# Side-chain swaps in a nanobody against a DUF3601 domain

The binder, a 124-residue nanobody, covers a patch of strands and loops on a DUF3601 domain-containing protein from Bacteroidota, extending to the target's C-terminal tail. All structures and changes in binding are computed, and none is measured.

Target sequence: MGDINNLKNGKRYQVIRSFVDYDYITHHIGETWIFNKTAFLPYEDGLTLHVIENGHDQIYRFQWREEEQAGIIRDFEDYVAELTNELP

Starting binder: EVQLVESGGGLVQPGGSLRLSCAASGRTDGTVVMGWYRQAPGKGRELVAGILVENGSTGYADSVKGRFTISRDNAKNTLYLQMNSLRPEDTAVYYCAFFLRVPGSSSRILSAYWGQGTLVTVSS

Computed backbone of the complex, before any changes:
């Protein structure tokens, strides 16, 4: 099972397959960040991805709907790979 | 182990061009992603451009799309960044990085190798 909830707190990840989030931000191959957590927003079928990117907290939004990001959420480990090294 | 050496940085006027090179040596088998990143004074290191080795798919930061082109040499372990229409906000230390599959692990775990950086200054 490779969904977004399998990511590990404090580990660095790299985008290896581009995707577009709910705010129409494209996450390009090579993008990296440290994973913090996800938060589910049940009233709106929303999911937020909380990361540290370029030294700053960032929140990226997804919707758990088939016409939105449900496929990306479900198969998130096809879009990102774990990095074993600290950020320089 | 992989060693990366960037070159091609320098001082250039707005509107000018530079071509950065990243020469890789050592064991580069299993490289999954190659990329250019930059770090301006007081900022974190940000993606400029990336390329997926398996199919050549590229991604560019919105701020450089249409002006910068990432490419690689077929026969050599060399990554390039062609930078056109340079702007003062492009001023930064530019780093290349290769992201390699960790031997014996799944393809979902990569190890990053970074160069020492090359300075690009865009100023009148």
């Amino acid at each position: 099972m490779g969904d977004i909830n399998n990511l590990k707190n404090g580990k660095r990840y790299q985008v290896i397959r581009s995707f577009v989030d709910y705010d129409y931000i494209t996450h390009h191959i090579g993008e990296t960040w440290i994973f913090n957590k996800t938060a589910f927003l049940p009233y709106e079928d929303g999911l937020t991805l909380h990361v540290i990117e370029n030294g700053h907290d960032q929140i990226y939004r997804f919707q758990w709907r088939e016409e939105e990001q449900a496929g990306i959420i479900r198969d998130f480990e096809d879009y990102v790979a774990e990095l074993t090294n600290e950020l320089p | 182990e992989v060693q990366l050496v960037e070159s091609g940085g320098g001082l250039v006027q707005p509107g000018g061009s530079l071509r950065l090179s990243c020469a890789a040596s050592g064991r580069t088998d299993g490289t999954v992603v190659m990329g250019w990143y930059r770090q301006a004074p007081g900022k974190g290191r940000e993606l400029v451009a990336g390329i997926l080795v398996e199919n050549g798919s590229t991604g560019y930061a919105d701020s450089v799309k249409g002006r910068f082109t990432i490419s690689r040499d077929n026969a050599k372990n060399t990554l390039y960044l062609q930078m056109n229409s340079l702007r003062p906000e492009d001023t930064a230390v530019y780093y290349c990085a290769f992201f390699l599959r960790v031997p014996g692990s799944s393809s979902r775990i990569l190890s990053a190798y970074w160069g020492q950086g090359t300075l690009v200054t865009v100023s009148s």

Numbering runs sequentially along each chain and follows no antibody scheme. Swaps always refer to the binder. Each candidate is built on, and compared with, the best design so far, called the template.

## G50Y/I109L

After G50Y/I109L, the binder shows a large predicted loss in affinity. In the template, CDR2 G50 grazes target I29, and CDR3 I109 grazes target E82 and T84. The candidate has no reliable binding mode. Tyrosine may be too bulky for the glycine site, but the swaps are not separated.

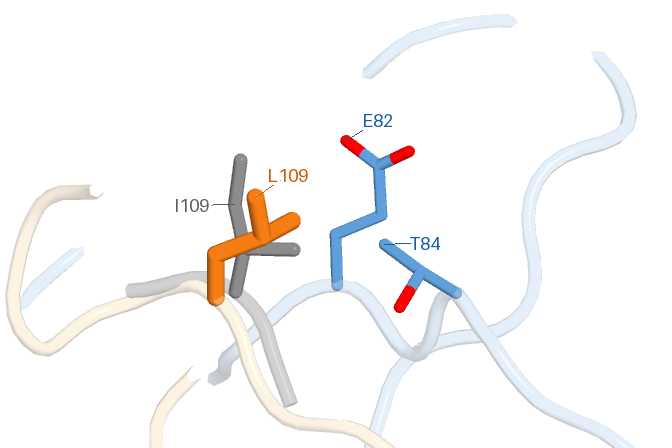
I109L near target E82 and T84, with the old side chain gray, the new one orange and target residues blue. Dashes in these pictures mark polar contacts in a single prediction; the text goes by what most predictions agree on, which may be fewer bonds.

## G59T/L110T

Next to the template, G59T/L110T is predicted to bind far worse. CDR2 G59 only brushes target H28, whereas CDR3 L110 lies against target A81 and L83 and forms backbone hydrogen bonds with E82 and T84. No dependable complex emerges, possibly because threonine is too short and polar to replace leucine.

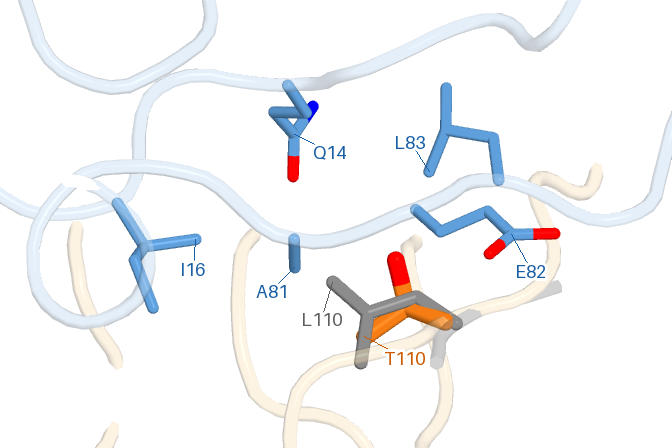
L110T overlaid on the template's pose, with target A81, E82 and L83.

## L52W/S111T

Under L52W/S111T, computed affinity falls sharply. CDR2 L52 rests on target I29, and CDR3 S111 hydrogen-bonds to target T84 and N85. Both replacements add bulk, but the candidate's placement is too uncertain to implicate either.

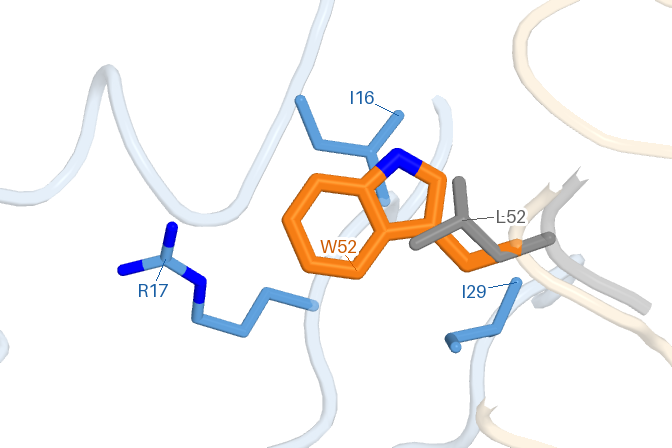
L52W beside target I16, R17 and I29.

## L52S/I109N

When L52S/I109N is modeled, the complex is about as stable as before. S52 nearly loses touch with target I29, while N109 settles against target T84. Binder V32 and V102 also gain contacts with target I16 and T84, respectively, which may offset the loss.

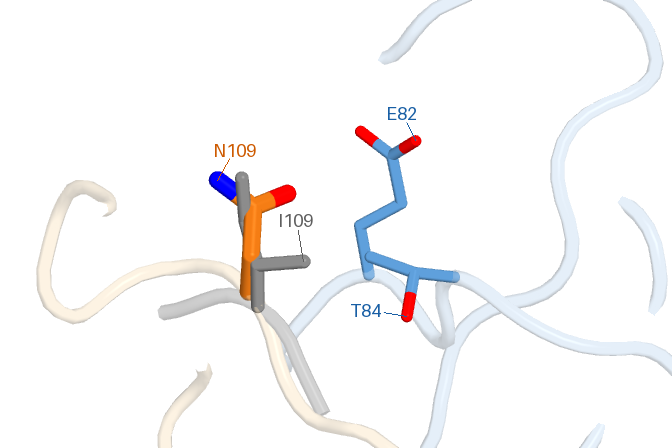
I109N beside target E82 and T84.

## S57V/I109E

S57V/I109E leaves the binder at predicted parity with the template. In CDR2, V57 contacts target I29 more fully than serine does. E109 meets target T84 but brings its negative charge close to E82, so better packing and repulsion may cancel.

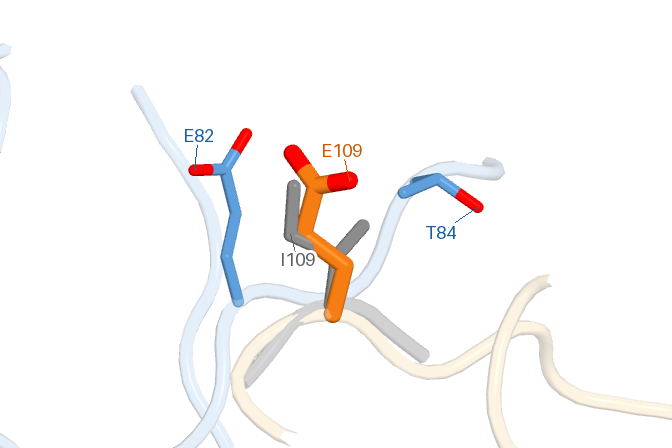
I109E near target E82 and T84.

## R108M

The R108M variant is predicted to bind better than the template. CDR3 R108 forms a salt bridge with target E77. Methionine gives this up, lies against target A81 and keeps the backbone hydrogen bond with E82, while binder I109 moves into firmer contact with E82. Nonpolar packing appears to be worth more here than the ion pair. This candidate becomes the template.

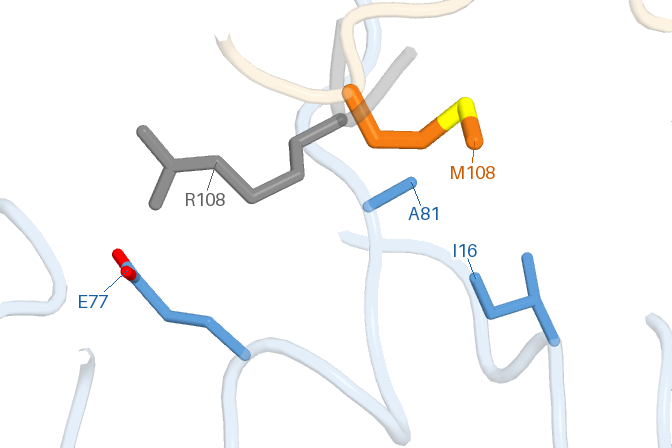
R108M among target I16, E77 and A81.

## L52K/A112G

Under L52K/A112G, predicted affinity goes up. Position 52 shifts from target I29 to I16, where lysine's aliphatic stem can pack while its amine hydrogen-bonds to the backbone. In CDR3, G112 loses the backbone hydrogen bond that alanine makes to target N85. The lysine contacts offer a plausible explanation, although neither swap is isolated. Both are carried forward.

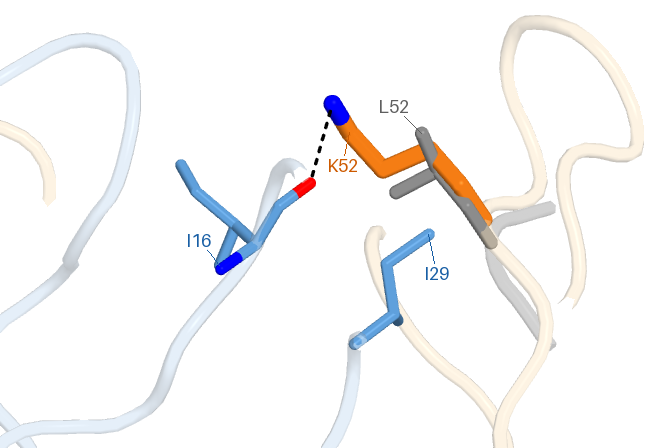
L52K beside target I16 and I29.

## L110G

Modeling L110G strongly destabilizes the complex, leaving no credible binding mode. Glycine removes the side chain that covers target A81 and L83, and may loosen the backbone that pairs with E82. This single swap shows how heavily the modeled interface depends on L110.

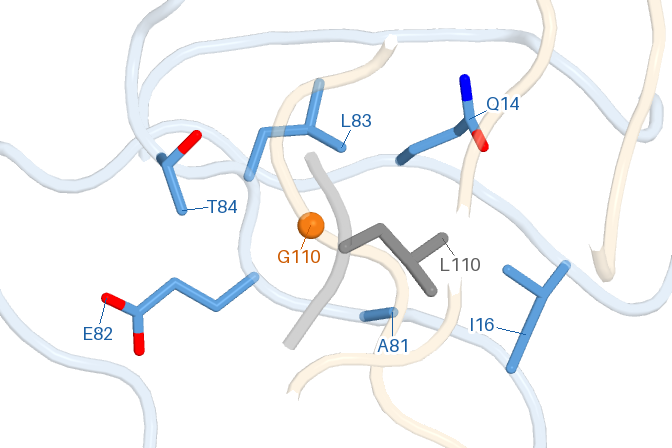
L110G overlaid on the template's pose, with target A81, E82, L83 and T84.

## S57N/F99W

After S57N/F99W, the binder shows a predicted loss in affinity. N57, like serine, only skims target I29. CDR3 W99 keeps phenylalanine's contacts with target Q14 and L83 and adds L87. Framework L47 gains target H28, but framework Y37 loses its hydrogen bond to target Q14, suggesting that the larger ring disturbs its neighbors.

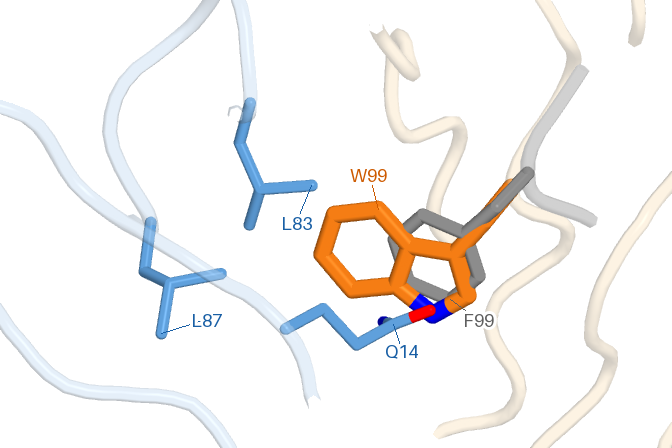
F99W among target Q14, L83 and L87.

## F99I/G112A

Next to the template, F99I/G112A is expected to bind worse. I99 retains target Q14 but no longer reaches L83, and binder M108 loses its backbone bond with target E82. A112 regains the hydrogen bond to target N85 and touches L87, as do binder Y37 and R45, the latter also bonding to target N54. These gains apparently cannot replace CDR3's weakened hold on the strand.

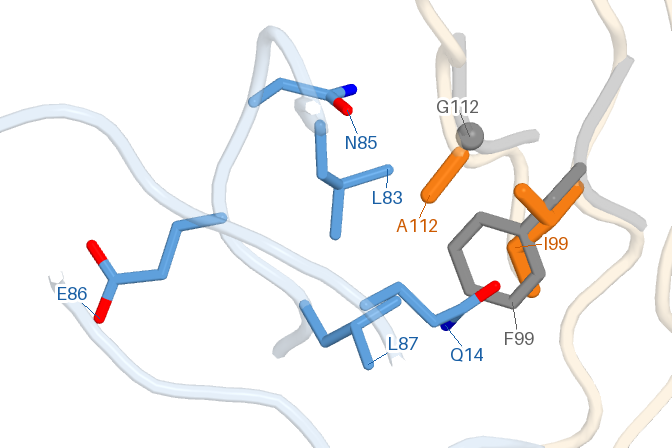
F99I/G112A with target Q14, L83, N85 and L87.

## G50E/F99L

Under G50E/F99L, computed affinity drops steeply, and the binder cannot be placed with confidence. Glutamate adds bulk and charge beside target I29, while leucine replaces the ring that spans target Q14 and L83. Either could contribute.

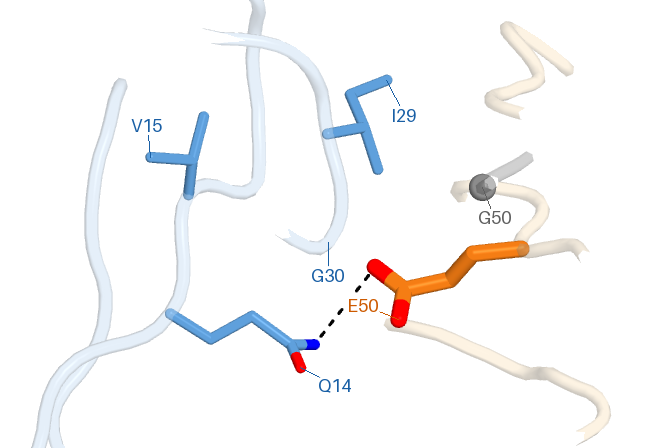
G50E near target Q14, I29 and G30.

## S57N/L110Y

When S57N/L110Y is modeled, the complex is severely destabilized and has no well-defined arrangement. S57 makes only marginal contact with target I29, and S57N has already appeared in a candidate that still docks. The likelier cause is a tyrosine too large for leucine's place on target A81 and L83.

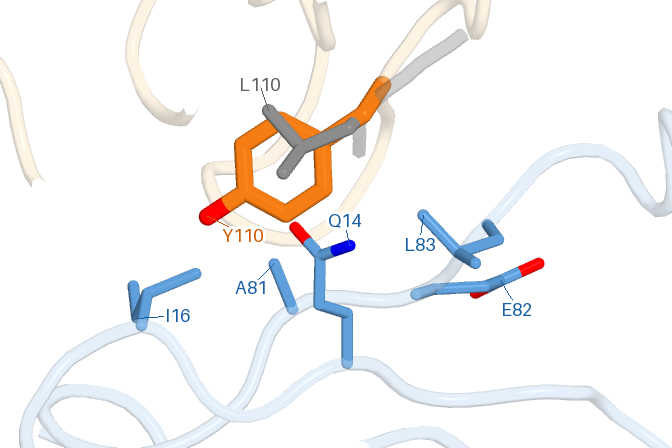
L110Y overlaid on the template's pose, with target A81, E82 and L83.

## G50M

G50M brings a large predicted loss in affinity, with no trustworthy complex. This swap alone is sufficient, and it agrees with the tyrosine and glutamate candidates. Binder position 50 seems to sit too close to the target's I29 loop to accept a large side chain.

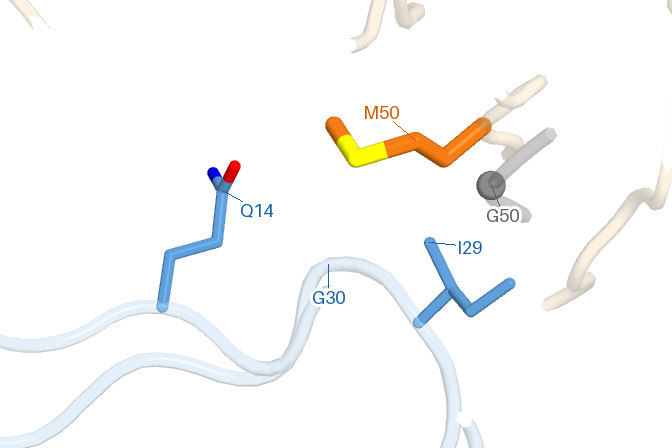
G50M near target Q14, I29 and G30.

## G50S/S111A

The G50S/S111A variant is predicted to bind worse than the template. S50 contacts target I29 and hydrogen-bonds to its backbone, while A111 remains as loosely associated with target T84 as serine now is. Binder K52 gains target I29, but CDR1 V33 loses target I16. Even serine may shift the fit, though the contacts do not clearly explain the loss.

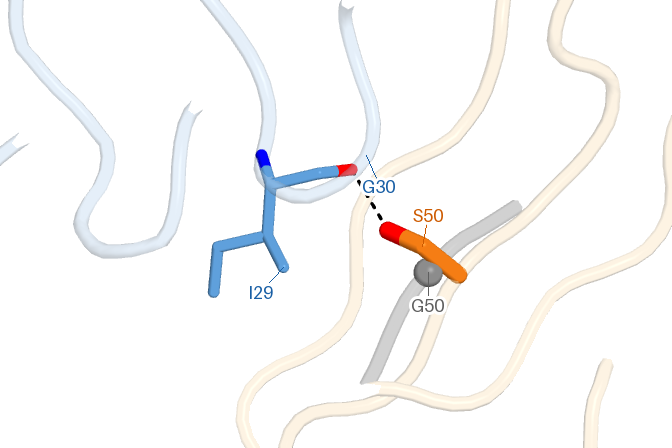
G50S beside target I29 and G30.

## S57E/S111K

Under S57E/S111K, predicted affinity rises. Where serine only brushes target I29, E57 lies against it and hydrogen-bonds to both the side chain and backbone of target S18. K111 sits loosely near target T84 and N85. Glutamate's reach and acceptor oxygens are the more visible explanation, but lysine may also help on this acidic target. Both swaps enter the template.

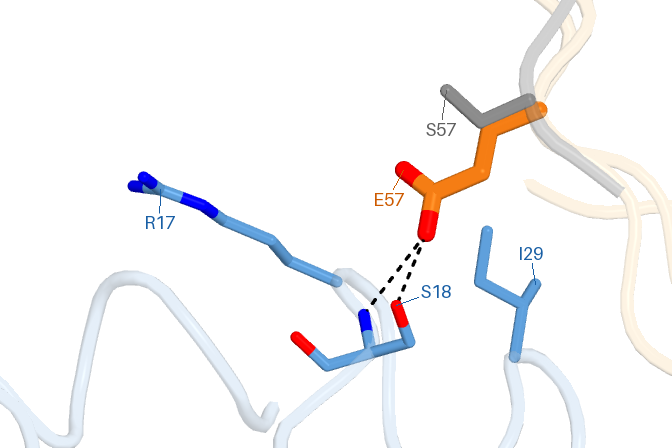
S57E with target R17, S18 and I29.

## I109H

When I109H is modeled, stability is essentially unaffected. Histidine keeps isoleucine's contact with target E82, adds a hydrogen bond to it and reaches T84. The added contacts may merely replace interactions with water.

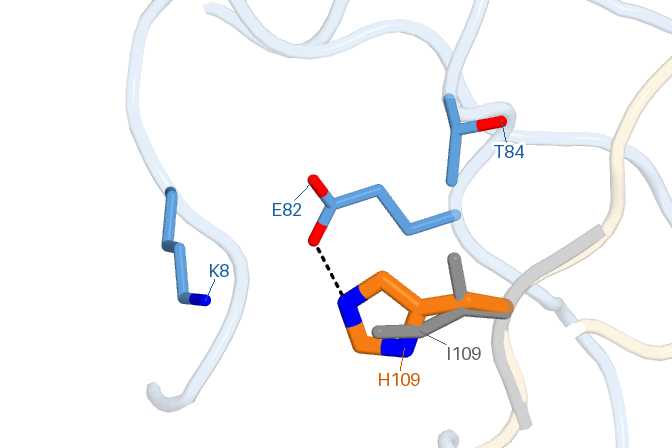
I109H near target K8, E82 and T84.

## K111G/G112A

After K111G/G112A, the binder shows a large predicted loss in affinity and no convincing pose. In the template, K111 lightly touches target T84 and N85, and the G112 backbone again bonds to N85. These modest contacts do not explain the size of the loss, though moving the glycine may alter the shape of CDR3.

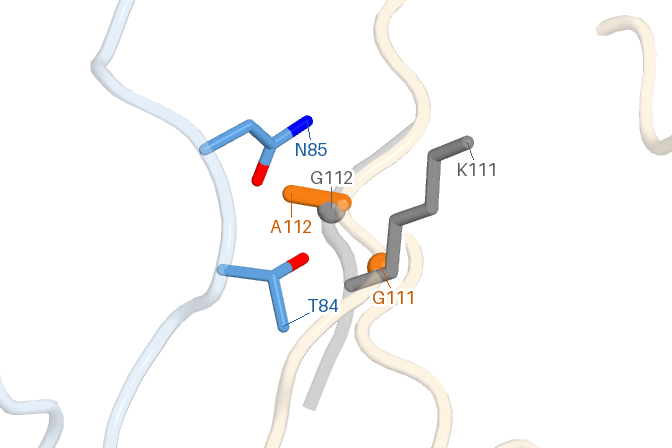
K111G/G112A overlaid on the template's pose, with target T84 and N85.

## G50S/E57L

Next to the template, G50S/E57L is predicted to bind far worse, with its position on the target unresolved. Leucine cannot reproduce the hydrogen bonds from E57 to target S18, and serine adds a side chain beside target I29. Together they may unseat CDR2.

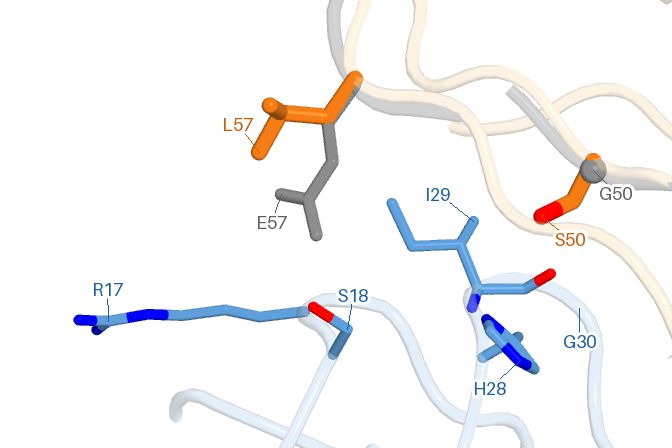
G50S/E57L overlaid on the template's pose, with target S18, I29 and G30.

## D29S/I109H

Under D29S/I109H, computed affinity holds steady. Binder position 29, in CDR1, makes no persistent target contact as either residue. H109 again bonds to target E82 and touches T84, and binder Y37 gains contact with target G30, without evident benefit.

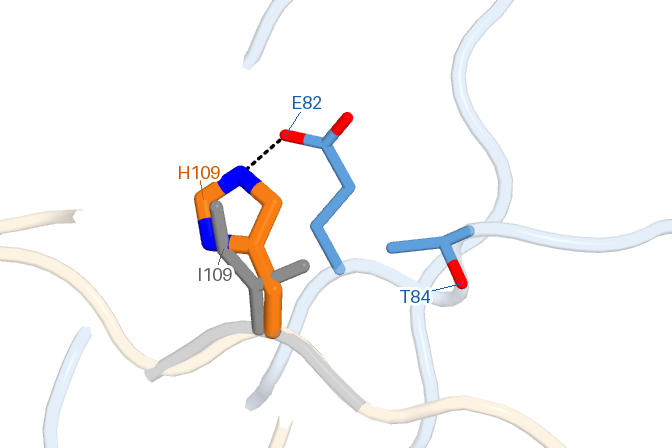
I109H beside target E82 and T84.

## Final design and preferences of the target

The best design carries L52K/S57E/R108M/S111K/A112G. It is predicted to bind far better than the starting nanobody, through a confidently modeled interface.

Final binder: EVQLVESGGGLVQPGGSLRLSCAASGRTDGTVVMGWYRQAPGKGRELVAGIKVENGETGYADSVKGRFTISRDNAKNTLYLQMNSLRPEDTAVYYCAFFLRVPGSSSMILKGYWGQGTLVTVSS

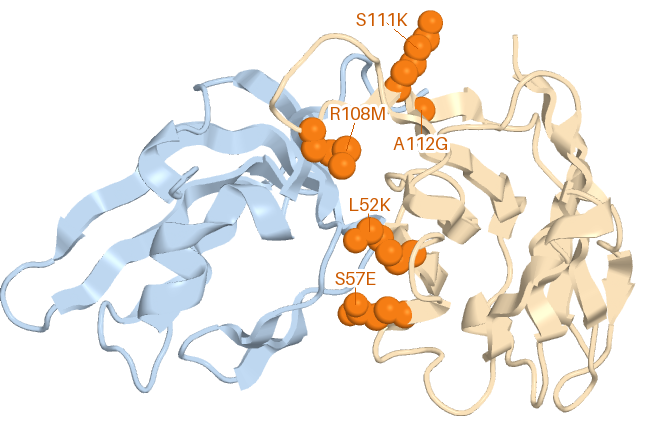
The final complex, with the target pale blue, the binder pale orange and side chains that differ from the start as orange spheres.

The predictions favor a CDR3 that pairs its backbone with target E82 and T84 while covering A81 and L83 with nonpolar side chains. That means leucine at binder position 110, methionine at 108 and phenylalanine at 99, which also contacts target Q14. In CDR2, they favor long polar residues that reach the target backbone, K52 to I16 and E57 to S18, although each arrives with a second swap, G112 and K111 respectively.

Binder V33, Y37, L47 and Y60 engage target Q14 and the H28–E31 stretch, and R45 and W114 meet the tail, but none is varied. Position 109 tolerates several polar residues without a predicted gain. The predictions argue against any side chain at position 50, especially a large one, and against replacing L110 or F99, since every candidate that does so fares worse.